# Reading an Antibody Interface, One Substitution at a Time

The target was a DUF4325 domain-containing protein from Fusobacteriia, a member of a family named for its unknown function. The binder was an antibody Fv, made of a heavy variable domain (VH) and a light variable domain (VL). Residues are numbered sequentially along each chain, not by an antibody numbering scheme.

Target sequence: MHIIVKNFLELGRDVLYSNIKRNFEKGKKLVLDFRGIDEIDEEFLGETLGRVIEEHNFQAISTQINFINVNNDIKKSIKKLI

Starting design, VH then VL: VH: DVKLVESGGGLVKLGGSLKLSCAASGFTFNEYLMSWVRQTPEKRLELVAVIWANSFLDYYPDTVKGRFTISRDNAQNTLYLQMSSLKSEDTALYYCARGTDVPGTALEYWGQGTTLTVSS VL: DVVMTQTPLSLPVSLGDQASISCRSSQSVVSTGGNNYLHWYLQKPGQSPKLLIYKASNRASGVPDRFSGSGSGTDFTLKISRVEAEDLGVYFCSQNLYKLITFGGGTKLEIK

Modelled complex:
């Protein structure tokens, strides 16, 4: 399952969260694609990916979610979240 | 069968450097988060580093942050721990470890460990 | 970091006794999905740690049913109904809810 994160910045946090959660809990491998994003609001990331992490744990996320097109600032923000 | 074999331990002077290796076999190495856990002479267990399957993220407790670097070579099925600025409190038995097949569960597979001794 | 506190530090027993070991965490180790990410390990003399109980109460493969785990949140217990010689060693609890796994200080189960 390929999720382009930029498409959800205007659709809202709950929509992105529900898409990540639904596909993750079905056991699907996920690709979170950060194309076109230079910076991301840490609250946005916390209320989306962060909620899924809190419902499970770090090790589960590491096996099912791949992050692509991530610059150093976004990588740092993801690292803080976990 | 899952097998983890640590190597590269030895005697190192205060402030010195050493690189540990862990050879992995019996599983698809590039699909697993890997950890280094040390056991002190007092028998306490401490995580010292963890690395994501694709090396996307790595983490360290504050006690070793900035001095230790975890890395992996997925083509060679090998995990590494580069240690520098070594202190006497780094003296320990260093284990390579992998979680269970069920994502998110406990460290199930441990190697035999390799010993680092830091002397003045 | 989540501090894991085990009691007692040393537990002398006679073979056949019941043993009970406590583990308390400084923060909850229950995910919002309802799982207790608390695990128990046994380290026998000269060996690496072996997983005994995972997610508070599930026995790992090959672990005898005389071992049982219970508790939730911050307060967990490992019980051994009838201690055998092969059970001697150091028991560790551990949490992996968070990215930095932490371990308890250990409980040495030894013969009186």
């Amino acid at each position: 399952m390929h999720i382009i994160v930029k498409n959800f910045l205007e659709l809202g946090r709950d929509v992105l969260y529900s898409n990540i959660k639904r596909n993750f809990e079905k056991g699907k491998k996920l690709v979170l694609d950060f194309r076109g994003i230079d910076e991301i609001d840490e609250e946005f990331l916390g209320e989306t990916l962060g909620r899924v992490i809190e419902e499970h744990n770090f090790q589960a996320i590491s096996t099912q979610i791949n992050f692509i097109n991530v610059n150093n600032d976004i990588k740092k923000s993801i690292k803080k979240l976990i | 069968d899952v097998k983890l074999v640590e190597s590269g331990g030895g005697l190192v002077k205060l402030g010195g450097s050493l690189k540990l290796s862990c050879a992995a076999s019996g599983f698809t190495f590039n699909e697993y988060l890997m950890s280094w856990v040390r056991q002190t002479p007092e028998k306490r267990l401490e995580l010292v580093a963890v690395i994501w399957a694709n090396s996307f993220l790595d983490y360290y407790p504050d006690t070793v942050k900035g001095r230790f670097t975890i890395s992996r070579d997925n083509a060679q099925n090998t995990l590494y721990l580069q240690m520098s600025s070594l202190k006497s409190e780094d003296t320990a038995l260093y284990y390579c470890a992998r979680g269970t097949d069920v994502p998110g569960t406990a460290l199930e597979y441990w190697g035999q460990g390799t010993t680092l001794t830091v002397s003045s | 970091d989540v501090v894991m506190t085990q009691t007692p530090l040393s537990l002398p027993v006679s073979l056949g006794d019941q043993a009970s070991i406590s583990c308390r965490s400084s923060q909850s180790v229950v995910s919002t999905g309802g799982n207790n990410y608390l695990h128990w390990y046994l380290q026998k003399p000269g060996q690496s740690p072996k997983l005994l109980i995972y997610k508070a109460s599930n026995r790992a493969s090959g672990v005898p049913d005389r071992f049982s785990g219970s508790g939730s949140g911050t307060d967990f217990t490992l019980k051994i109904s009838r201690v055998e010689a092969e059970d001697l060693g150091v028991y560790f609890c551990s949490q992996n809810l968070y990215k930095l796994i932490t371990f308890g200080g250990g409980t040495k189960l030894e013969i009186k």

All structures here were computed, and every reported effect rests on how a structure prediction model scored the interface; nothing was measured in the laboratory.

The starting design was modelled against a surface formed by two helical stretches, a neighboring strand and nearby loops. VH covered the more greasy side. Its Trp52 lay against target Phe58, Ile61, Ser62, Phe67 and Ile82, while Phe56 touched Phe67, Val70, Lys75 and Ile78. Next to them, VH Leu57 rested on the long side chains of target Lys75 and Lys79, and VH Asp58 formed a salt bridge with Lys79.

VL sat over the more polar edge. Its Ser31 and Thr32 made hydrogen bonds to the backbone of target Glu54 and Glu55, Tyr37 covered His56 and Asn57, and Asn96 and Lys99 reached toward Asn57, Phe58 and Ile82. This was the first working design.

## 1. VH Asp58Ala + VL Gly33Pro

This variant changed one residue in CDR-H2 and one in CDR-L1, and it was predicted to bind worse than the working design. VH Asp58 had held target Lys79 through a salt bridge and a backbone hydrogen bond. VL Gly33 had shared a backbone-to-backbone hydrogen bond with target Glu55. The model gave no reliable placement for the variant, so its new contacts cannot be read. A likely reason is that alanine has no charge to offer Lys79, but the proline may have contributed too. The working design was unchanged.

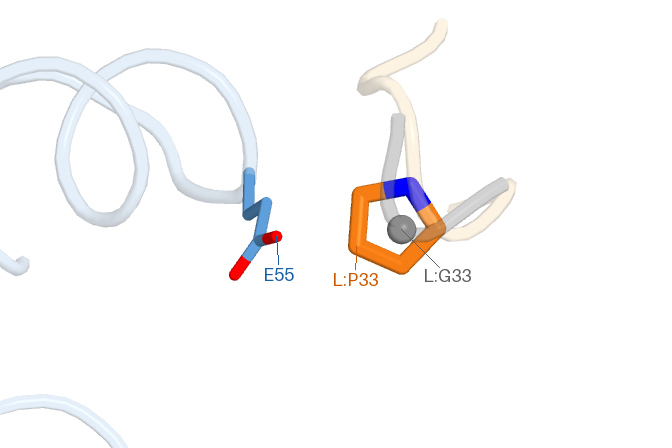
VL Gly33Pro beside target Glu55, with the old side chain in gray, the new one in orange and the target residue in blue. Each close-up shows one of several predicted models, with close polar atoms joined by dashes; only those that persist from model to model count as bonds in the text.

## 2. VL Ser31Gly + VL Asn96Phe

With these substitutions in CDR-L1 and CDR-L3, the variant was predicted to bind much more weakly. In the working design, VL Ser31 used its side chain to hydrogen-bond to the backbone of target Glu55 and also touched His56. VL Asn96 bonded to target Asn57 through its backbone and lay against Gln59. Again the variant had no trustworthy pose. Glycine cannot make the serine's side-chain bond, and phenylalanine is a poor chemical match for polar Asn57 and Gln59, so either change could plausibly have hurt. The working design stayed as it was.

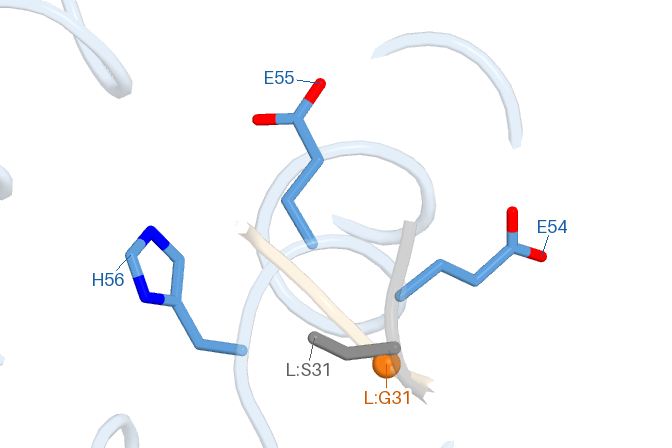
VL Ser31Gly laid onto the earlier design's pose, near target Glu54, Glu55 and His56.

## 3. VH Leu57Phe + VL Asn96Asp

This pair, in CDR-H2 and CDR-L3, was predicted to be advantageous. VH Leu57 had touched target Lys75 and Lys79; Phe57 kept both and added Ile78 and Ile82. VL Asp96 retained the backbone hydrogen bond to target Asn57 and gained side-chain hydrogen bonds to Asn57 and Gln59. Elsewhere, VH Val102 now met Gly27 and Gln64, although VH Asp58 lost its backbone bond to Lys79. The larger aromatic ring probably covered more nonpolar surface, but the two changes were not separated. Both were carried forward into a new working design.

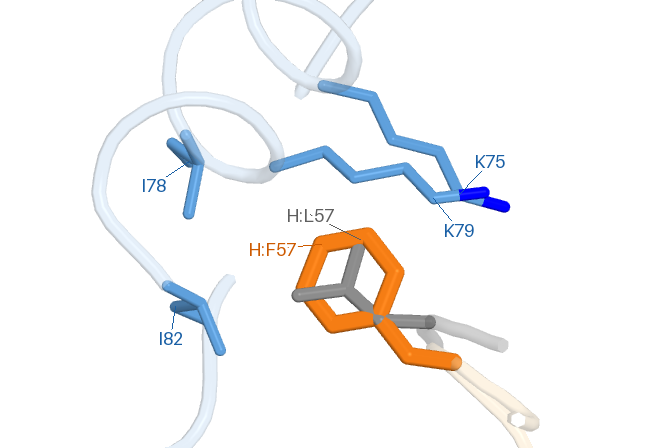
VH Leu57Phe near target Lys75, Ile78, Lys79 and Ile82.

## 4. VH Phe56Leu + VH Phe57Tyr

These neighboring CDR-H2 substitutions were disfavored by the calculation. At position 56, leucine kept every listed contact of phenylalanine: target Phe67, Val70 and Lys75, plus the backbone hydrogen bond to Lys75. At position 57, tyrosine kept the contacts with Lys75, Ile78, Lys79 and Ile82 and even added a side-chain hydrogen bond to the backbone of Lys75. One possible cost is a polar hydroxyl placed near the two isoleucines. The VH Val102 contacts with Gly27 and Gln64 also disappeared. Neither change was kept.

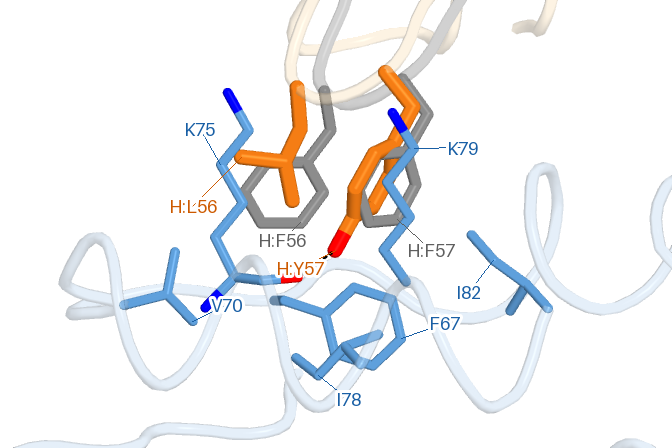
VH Phe56Leu and Phe57Tyr near target Phe67, Val70, Lys75, Ile78, Lys79 and Ile82.

## 5. VH Leu33Pro + VL Lys99Pro

Two prolines entered here, one in CDR-H1 and one in CDR-L3, and the variant was predicted to bind better. VH Leu33 had touched target Phe58, Gln59 and Ser62; Pro33 met Ser62 and Thr63 instead. VL Lys99 had rested on Phe58, and Pro99 touched both Phe58 and Ile82. VH Glu31 also gained a backbone hydrogen bond to target Lys29, and VH Trp52 regained contact with Ile61. Replacing a charged lysine with a nonpolar residue beside Phe58 and Ile82 may have helped, though the pair was never split. Both prolines joined the working design.

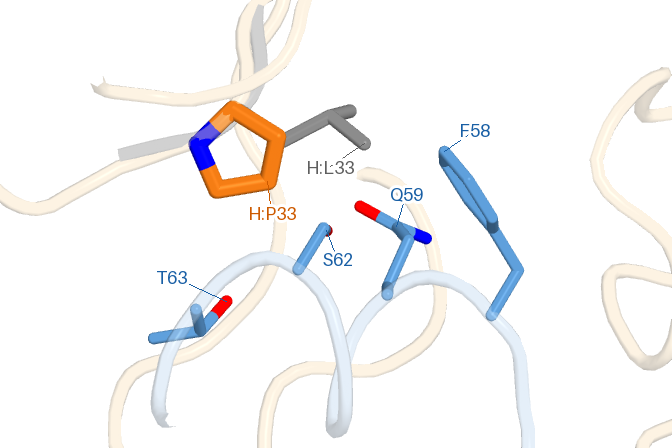
VH Leu33Pro near target Phe58, Gln59, Ser62 and Thr63.

## 6. VL Tyr37Trp + VL Asp96Asn

This variant altered CDR-L1 and CDR-L3, and it was predicted to bind much worse. The local contacts do not explain why. VL Trp37 still covered target His56 and Asn57 and gained a side-chain hydrogen bond to the backbone of His56. VL Asn96 bonded to Asn57 and touched Gln59. The losses appeared across the interface, where VH Val102 left Gly27 and Gln64 and VH Gly104 lost its backbone bond to Ala60. The bulkier tryptophan may have shifted the fit, but that is only an inference. The working design kept Tyr37 and Asp96.

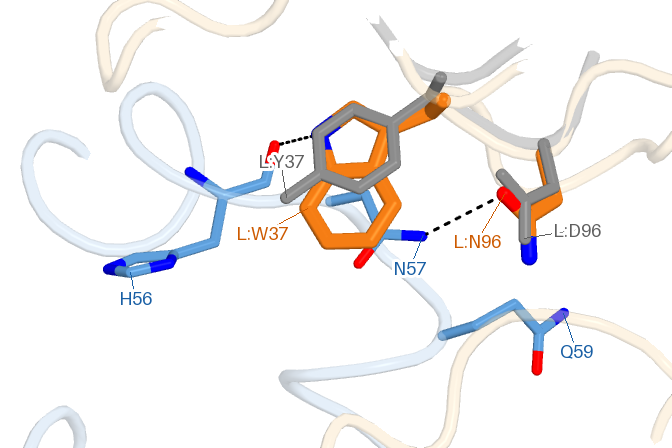
VL Tyr37Trp and Asp96Asn near target His56, Asn57 and Gln59.

## 7. VH Phe56Leu + VH Tyr59Phe + VH Val102Tyr

Here, two substitutions in CDR-H2 were joined by one in CDR-H3, and the calculation favored the combination. VH Leu56 again reproduced the contacts of Phe56. VH Phe59 kept Tyr59's contacts with target Phe58 and Lys79 and added Ile82. VH Tyr102 still touched Gly27 and Gln64, now with a side-chain hydrogen bond to the backbone of Glu25. VH Asp58 recovered its backbone bond to Lys79, and Asn54 gained a side-chain bond to the backbone of Phe67. Tyrosine's mix of ring and hydroxyl plausibly suited the area around Glu25, but credit belongs to the set. All three changes were carried forward.

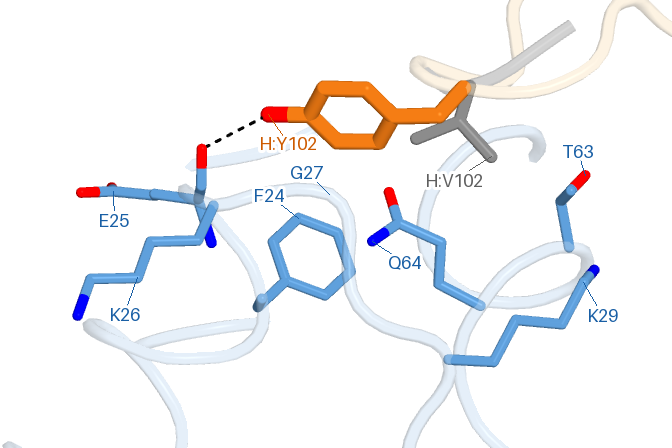
VH Val102Tyr near target Phe24, Glu25, Lys26, Gly27, Lys29, Thr63 and Gln64.

## 8. VL Tyr37His + VL Tyr98Ile

Replacing these two VL tyrosines, in CDR-L1 and CDR-L3, was predicted to be severely damaging. VL His37 touched target His56 as well as Asn57, so its own contacts were not reduced. VL Tyr98 had made only light contact with Phe58, and Ile98 had none that persisted. Further away, VH Tyr102 lost its hydrogen bond to Glu25 and VH Leu56 no longer met Val70. Losing two aromatic side chains may have weakened the support for this edge, though the contacts cannot say which mattered more. The working design did not change.

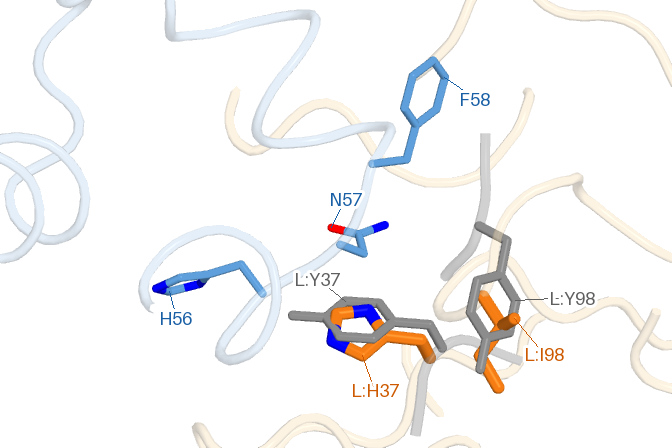
VL Tyr37His and Tyr98Ile near target His56, Asn57 and Phe58.

## 9. VH Val50Tyr + VH Phe59Met

Both substitutions fell in CDR-H2, and together they were predicted to bind more weakly. VH Val50 had touched target Phe58; Tyr50 kept that contact and added Ser62, including a side-chain hydrogen bond to it. VH Met59 held on to Phe58 but gave up Lys79 and Ile82. VH Trp52 also lost its contact with Ile61 and its hydrogen bond to the backbone of Ile65. A plausible reading is that the larger Tyr50 crowded the tryptophan, so that one new bond did not repay the losses. Val50 and Phe59 remained in the working design.

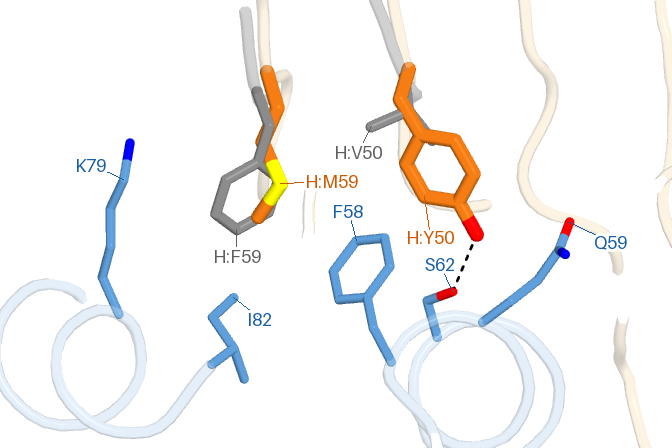
VH Val50Tyr and Phe59Met near target Phe58, Gln59, Ser62, Lys79 and Ile82.

## 10. VH Leu56Phe + VL Leu97Tyr

This variant restored the original residue in CDR-H2 and changed another in CDR-L3. It was predicted to bind far more weakly. VH Phe56 matched Leu56 contact for contact, including the backbone bond to target Lys75. VL Leu97, by contrast, had rested on Asn57 and shared a backbone-to-backbone hydrogen bond with Phe58; Tyr97 made only slight contact there. The larger tyrosine probably fitted poorly, which makes it the stronger suspect, but not a proven one. Leu56 and Leu97 were retained.

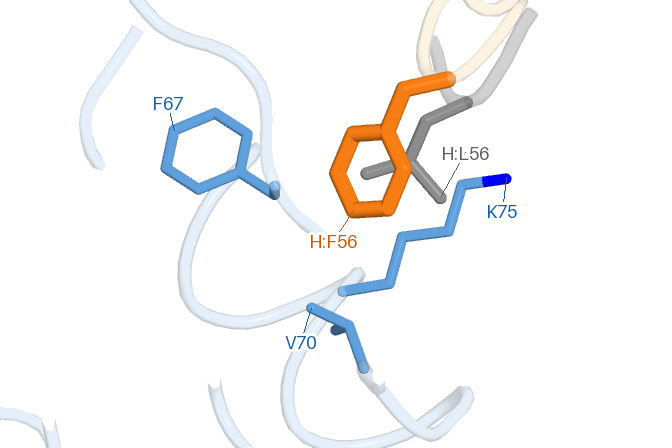
VH Leu56Phe near target Phe67, Val70 and Lys75.

## 11. VH Tyr102Phe + VL Tyr98Arg

These substitutions, in CDR-H3 and CDR-L3, made a variant predicted to bind worse. VH Phe102 kept target Gly27 and Gln64 and added Lys26, but lost the side-chain hydrogen bond to the backbone of Glu25. Phenylalanine lacks the hydroxyl needed for that bond, which may account for some of the decline. VL Arg98, like Tyr98, only grazed Phe58, so its share is unclear. The working design kept both tyrosines.

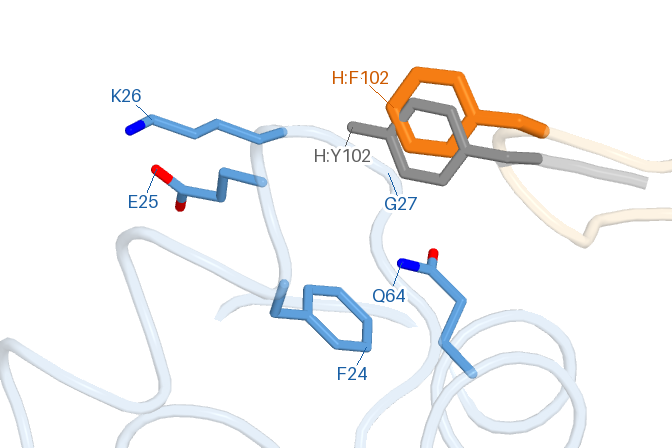
VH Tyr102Phe near target Phe24, Glu25, Lys26, Gly27 and Gln64.

## 12. VH Leu56Tyr + VL Tyr98Asn

With one change in CDR-H2 and one in CDR-L3, this variant was strongly disfavored by the calculation. VH Tyr56 still touched target Phe67, Val70 and Lys75, but the backbone hydrogen bond to Lys75 was gone. VL Asn98 made as little contact with Phe58 as Tyr98 had. Nearby, VL Leu97 lost Asn57, and VL Asp96 lost its backbone-to-backbone bond with Phe58. Tyrosine's added polarity may suit the greasy patch around VH position 56 less well than leucine. Neither substitution was adopted.

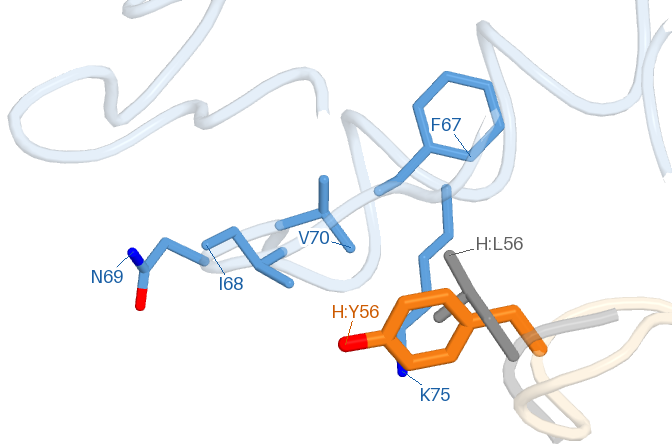
VH Leu56Tyr near target Phe67, Ile68, Asn69, Val70 and Lys75.

## 13. VL Tyr98Asn + VL Ile101Leu

Both changes were in CDR-L3, and the variant was predicted to bind worse. Neither original side chain did much at the surface: VL Tyr98 lightly met target Phe58, and Ile101 lightly met Gln59. Asn98 behaved similarly, while Leu101 had no lasting contact. The clearer losses were backbone bonds, from VH Gly104 to Asn57 and between VL Asp96 and Phe58. These residues may help shape the loop more than they touch the target. The working design was left alone.

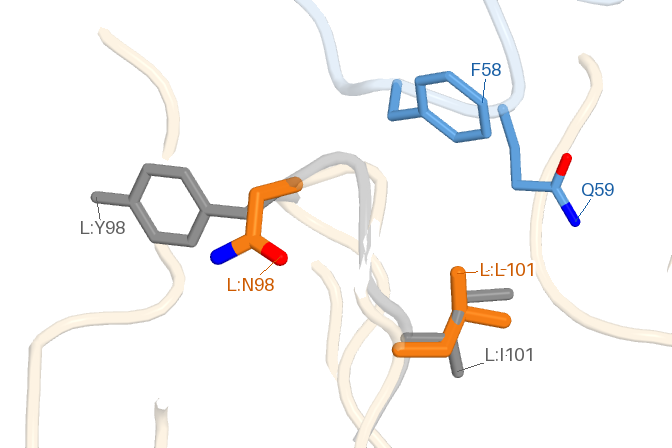
VL Tyr98Asn and Ile101Leu near target Phe58 and Gln59.

## 14. VH Leu107Asp + VL Leu97Ile

This variant, with changes in CDR-H3 and CDR-L3, was predicted to bind much more weakly. VH Asp107 gained a side-chain hydrogen bond to target Gln59, where Leu107 had made only slight contact. VL Ile97 lost the firm contact with Asn57 and the backbone bond with Phe58. VH Tyr102 also let go of Glu25 and Gly27. Because isoleucine is as greasy as leucine, side-chain shape may matter at VL position 97, although the new charge in VH could also have done harm. Both leucines stayed.

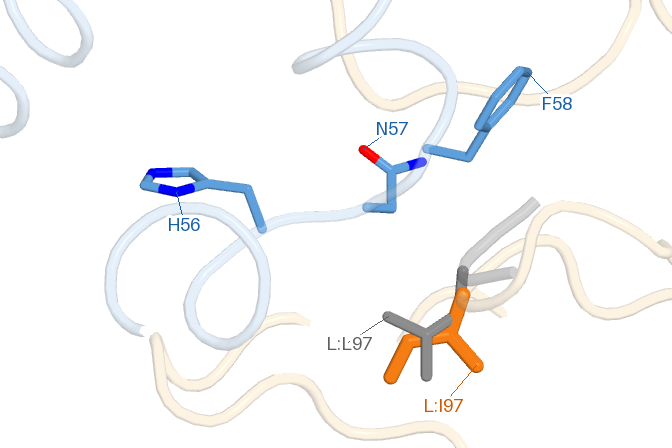
VL Leu97Ile near target His56, Asn57 and Phe58.

## 15. VH Leu56Gln + VL Ser31Asp

Polar and charged residues entered CDR-H2 and CDR-L1 here, and the variant was predicted to be badly damaged. VH Gln56 kept target Phe67 and the backbone bond to Lys75, and added a side-chain bond to the backbone of Phe67, but lost Val70 and the side-chain packing on Lys75. VL Asp31 lost the hydrogen bond to Glu55 and the contact with His56. A negative charge near Glu55 is likely to be unfavorable, though glutamine may share the blame. The working design kept Leu56 and Ser31.

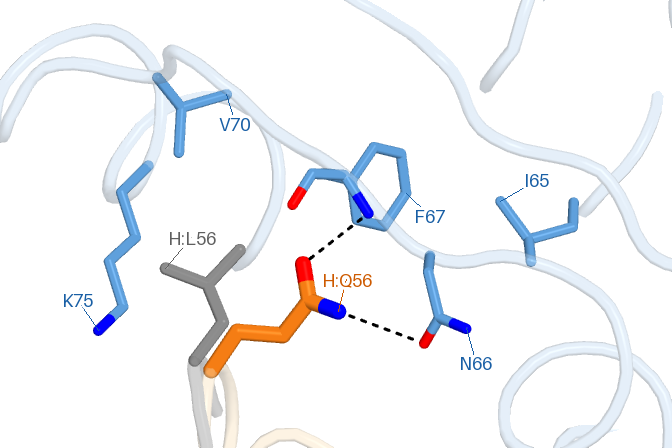
VH Leu56Gln near target Ile65, Asn66, Phe67, Val70 and Lys75.

## 16. VL Ser31Tyr + VL Thr32Ile + VL Leu97Phe

Three VL substitutions, two in CDR-L1 and one in CDR-L3, gave a variant predicted to bind much worse. VL Tyr31 kept the side-chain hydrogen bond to the backbone of target Glu55 and touched Glu54 and His56 as well. VL Thr32, however, had bonded to the backbone of both glutamates, and Ile32 made no stable contact. VL Phe97 lost Leu97's backbone bond with Phe58. Isoleucine has no hydroxyl to replace threonine's, a probable part of the loss. None of the three was carried forward.

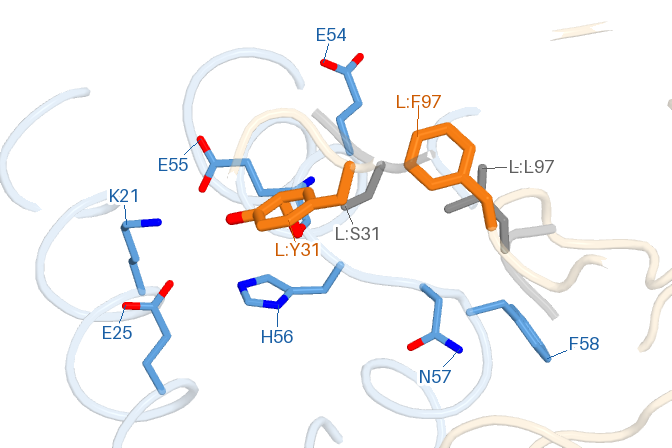
VL Ser31Tyr and Leu97Phe near target Lys21, Glu25, Glu54, Glu55, His56, Asn57 and Phe58.

## 17. VH Asn30Ser + VH Thr105Ser + VL Tyr98Gly

This variant made three side chains smaller, in CDR-H1, CDR-H3 and CDR-L3, and was predicted to bind worse. The direct contacts hardly changed. VH position 30 had no steady contact before or after, VH position 105 stayed lightly against target Asn57 and Gln59, and VL position 98 still grazed Phe58. Backbone bonds from VH Gly104, VH Ala106 and VL Asp96 were lost. Glycine's flexibility may have loosened CDR-L3, but the cause remains unresolved. The working design was unchanged.

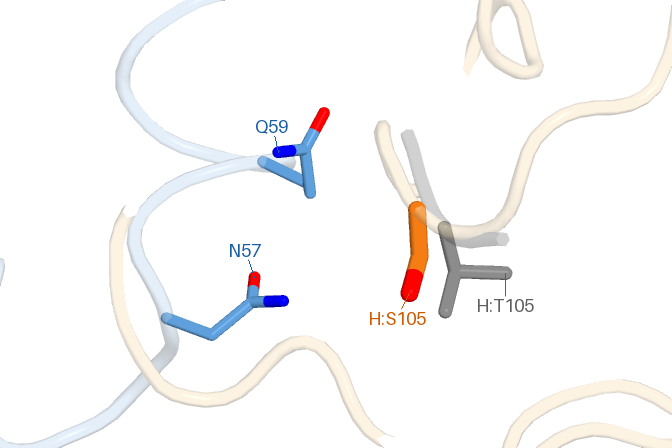
VH Thr105Ser near target Asn57 and Gln59.

## 18. VL Gly33Lys + VL Asp96Tyr

The substitutions lay in CDR-L1 and CDR-L3, and the variant was predicted to bind far worse. VL Lys33 formed a salt bridge with target Glu25 but also came close to Lys21, a like charge. VL Tyr96 still bonded to Asn57 and Gln59, yet it lost Asp96's backbone-to-backbone bond with Phe58. VL Thr32 lost its side-chain bond to Glu55 as well. Charge repulsion and the bulkier tyrosine are both plausible causes. Gly33 and Asp96 were retained.

## The final design

The overall best was the working design reached with VH Phe56Leu + Tyr59Phe + Val102Tyr. Relative to the start, it carried VH Leu33Pro, Phe56Leu, Leu57Phe, Tyr59Phe and Val102Tyr, with VL Asn96Asp and Lys99Pro. It was predicted to bind much better than the starting design, and its modelled interface was confident. Whether it binds in reality is unknown.

Final design, VH then VL: VH: DVKLVESGGGLVKLGGSLKLSCAASGFTFNEYPMSWVRQTPEKRLELVAVIWANSLFDFYPDTVKGRFTISRDNAQNTLYLQMSSLKSEDTALYYCARGTDYPGTALEYWGQGTTLTVSS VL: DVVMTQTPLSLPVSLGDQASISCRSSQSVVSTGGNNYLHWYLQKPGQSPKLLIYKASNRASGVPDRFSGSGSGTDFTLKISRVEAEDLGVYFCSQDLYPLITFGGGTKLEIK

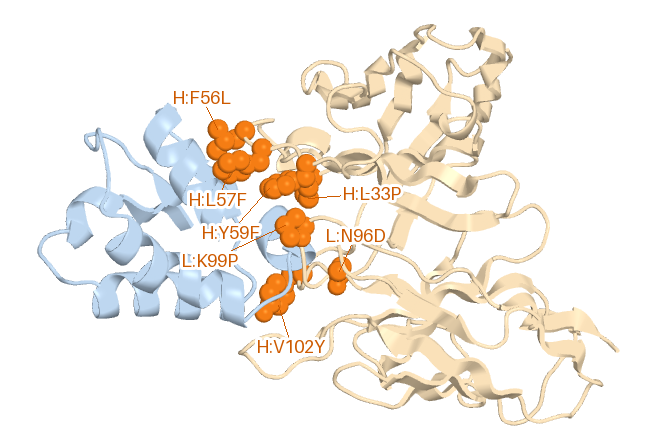
The whole final complex, with the target in pale blue, the binder in pale orange and the side chains that differ from the start as orange spheres.

## What this target wants from a binder

The predictions favor a nonpolar CDR-H2 over target Phe58, Phe67, Ile78 and Ile82. VH Trp52 anchored it throughout, and Phe57 and Phe59 extended it. At VH position 56, leucine is the present choice, but phenylalanine made the same contacts, and its separate effect is unknown. Tyrosine and glutamine there appeared only in losing pairs.

In CDR-H3, the predictions favor an aromatic residue with a hydroxyl at VH position 102, close to the backbone of target Glu25. Phenylalanine did worse there, though alongside another change.

On the VL side, small or hydroxyl-bearing residues suit the edge at target Glu54 and Glu55: Ser31 and Thr32, with Gly33 beside them. Asp96 suits polar Asn57 and Gln59, Leu97 keeps its place beside Asn57 and Phe58, and Pro99 covers Phe58 and Ile82. Tyr98 deserves caution: it touched little, yet every variant that replaced it was predicted to bind worse, always with other changes present.

The predictions advise against adding negative charge near the target glutamates, bulk at VL position 97, or polar groups in the greasy CDR-H2 patch. They also show that a new hydrogen bond does not guarantee a better design, since several variants gained one and still fell behind. Most substitutions were tested together, so these lessons are best treated as hypotheses to be tested one change at a time.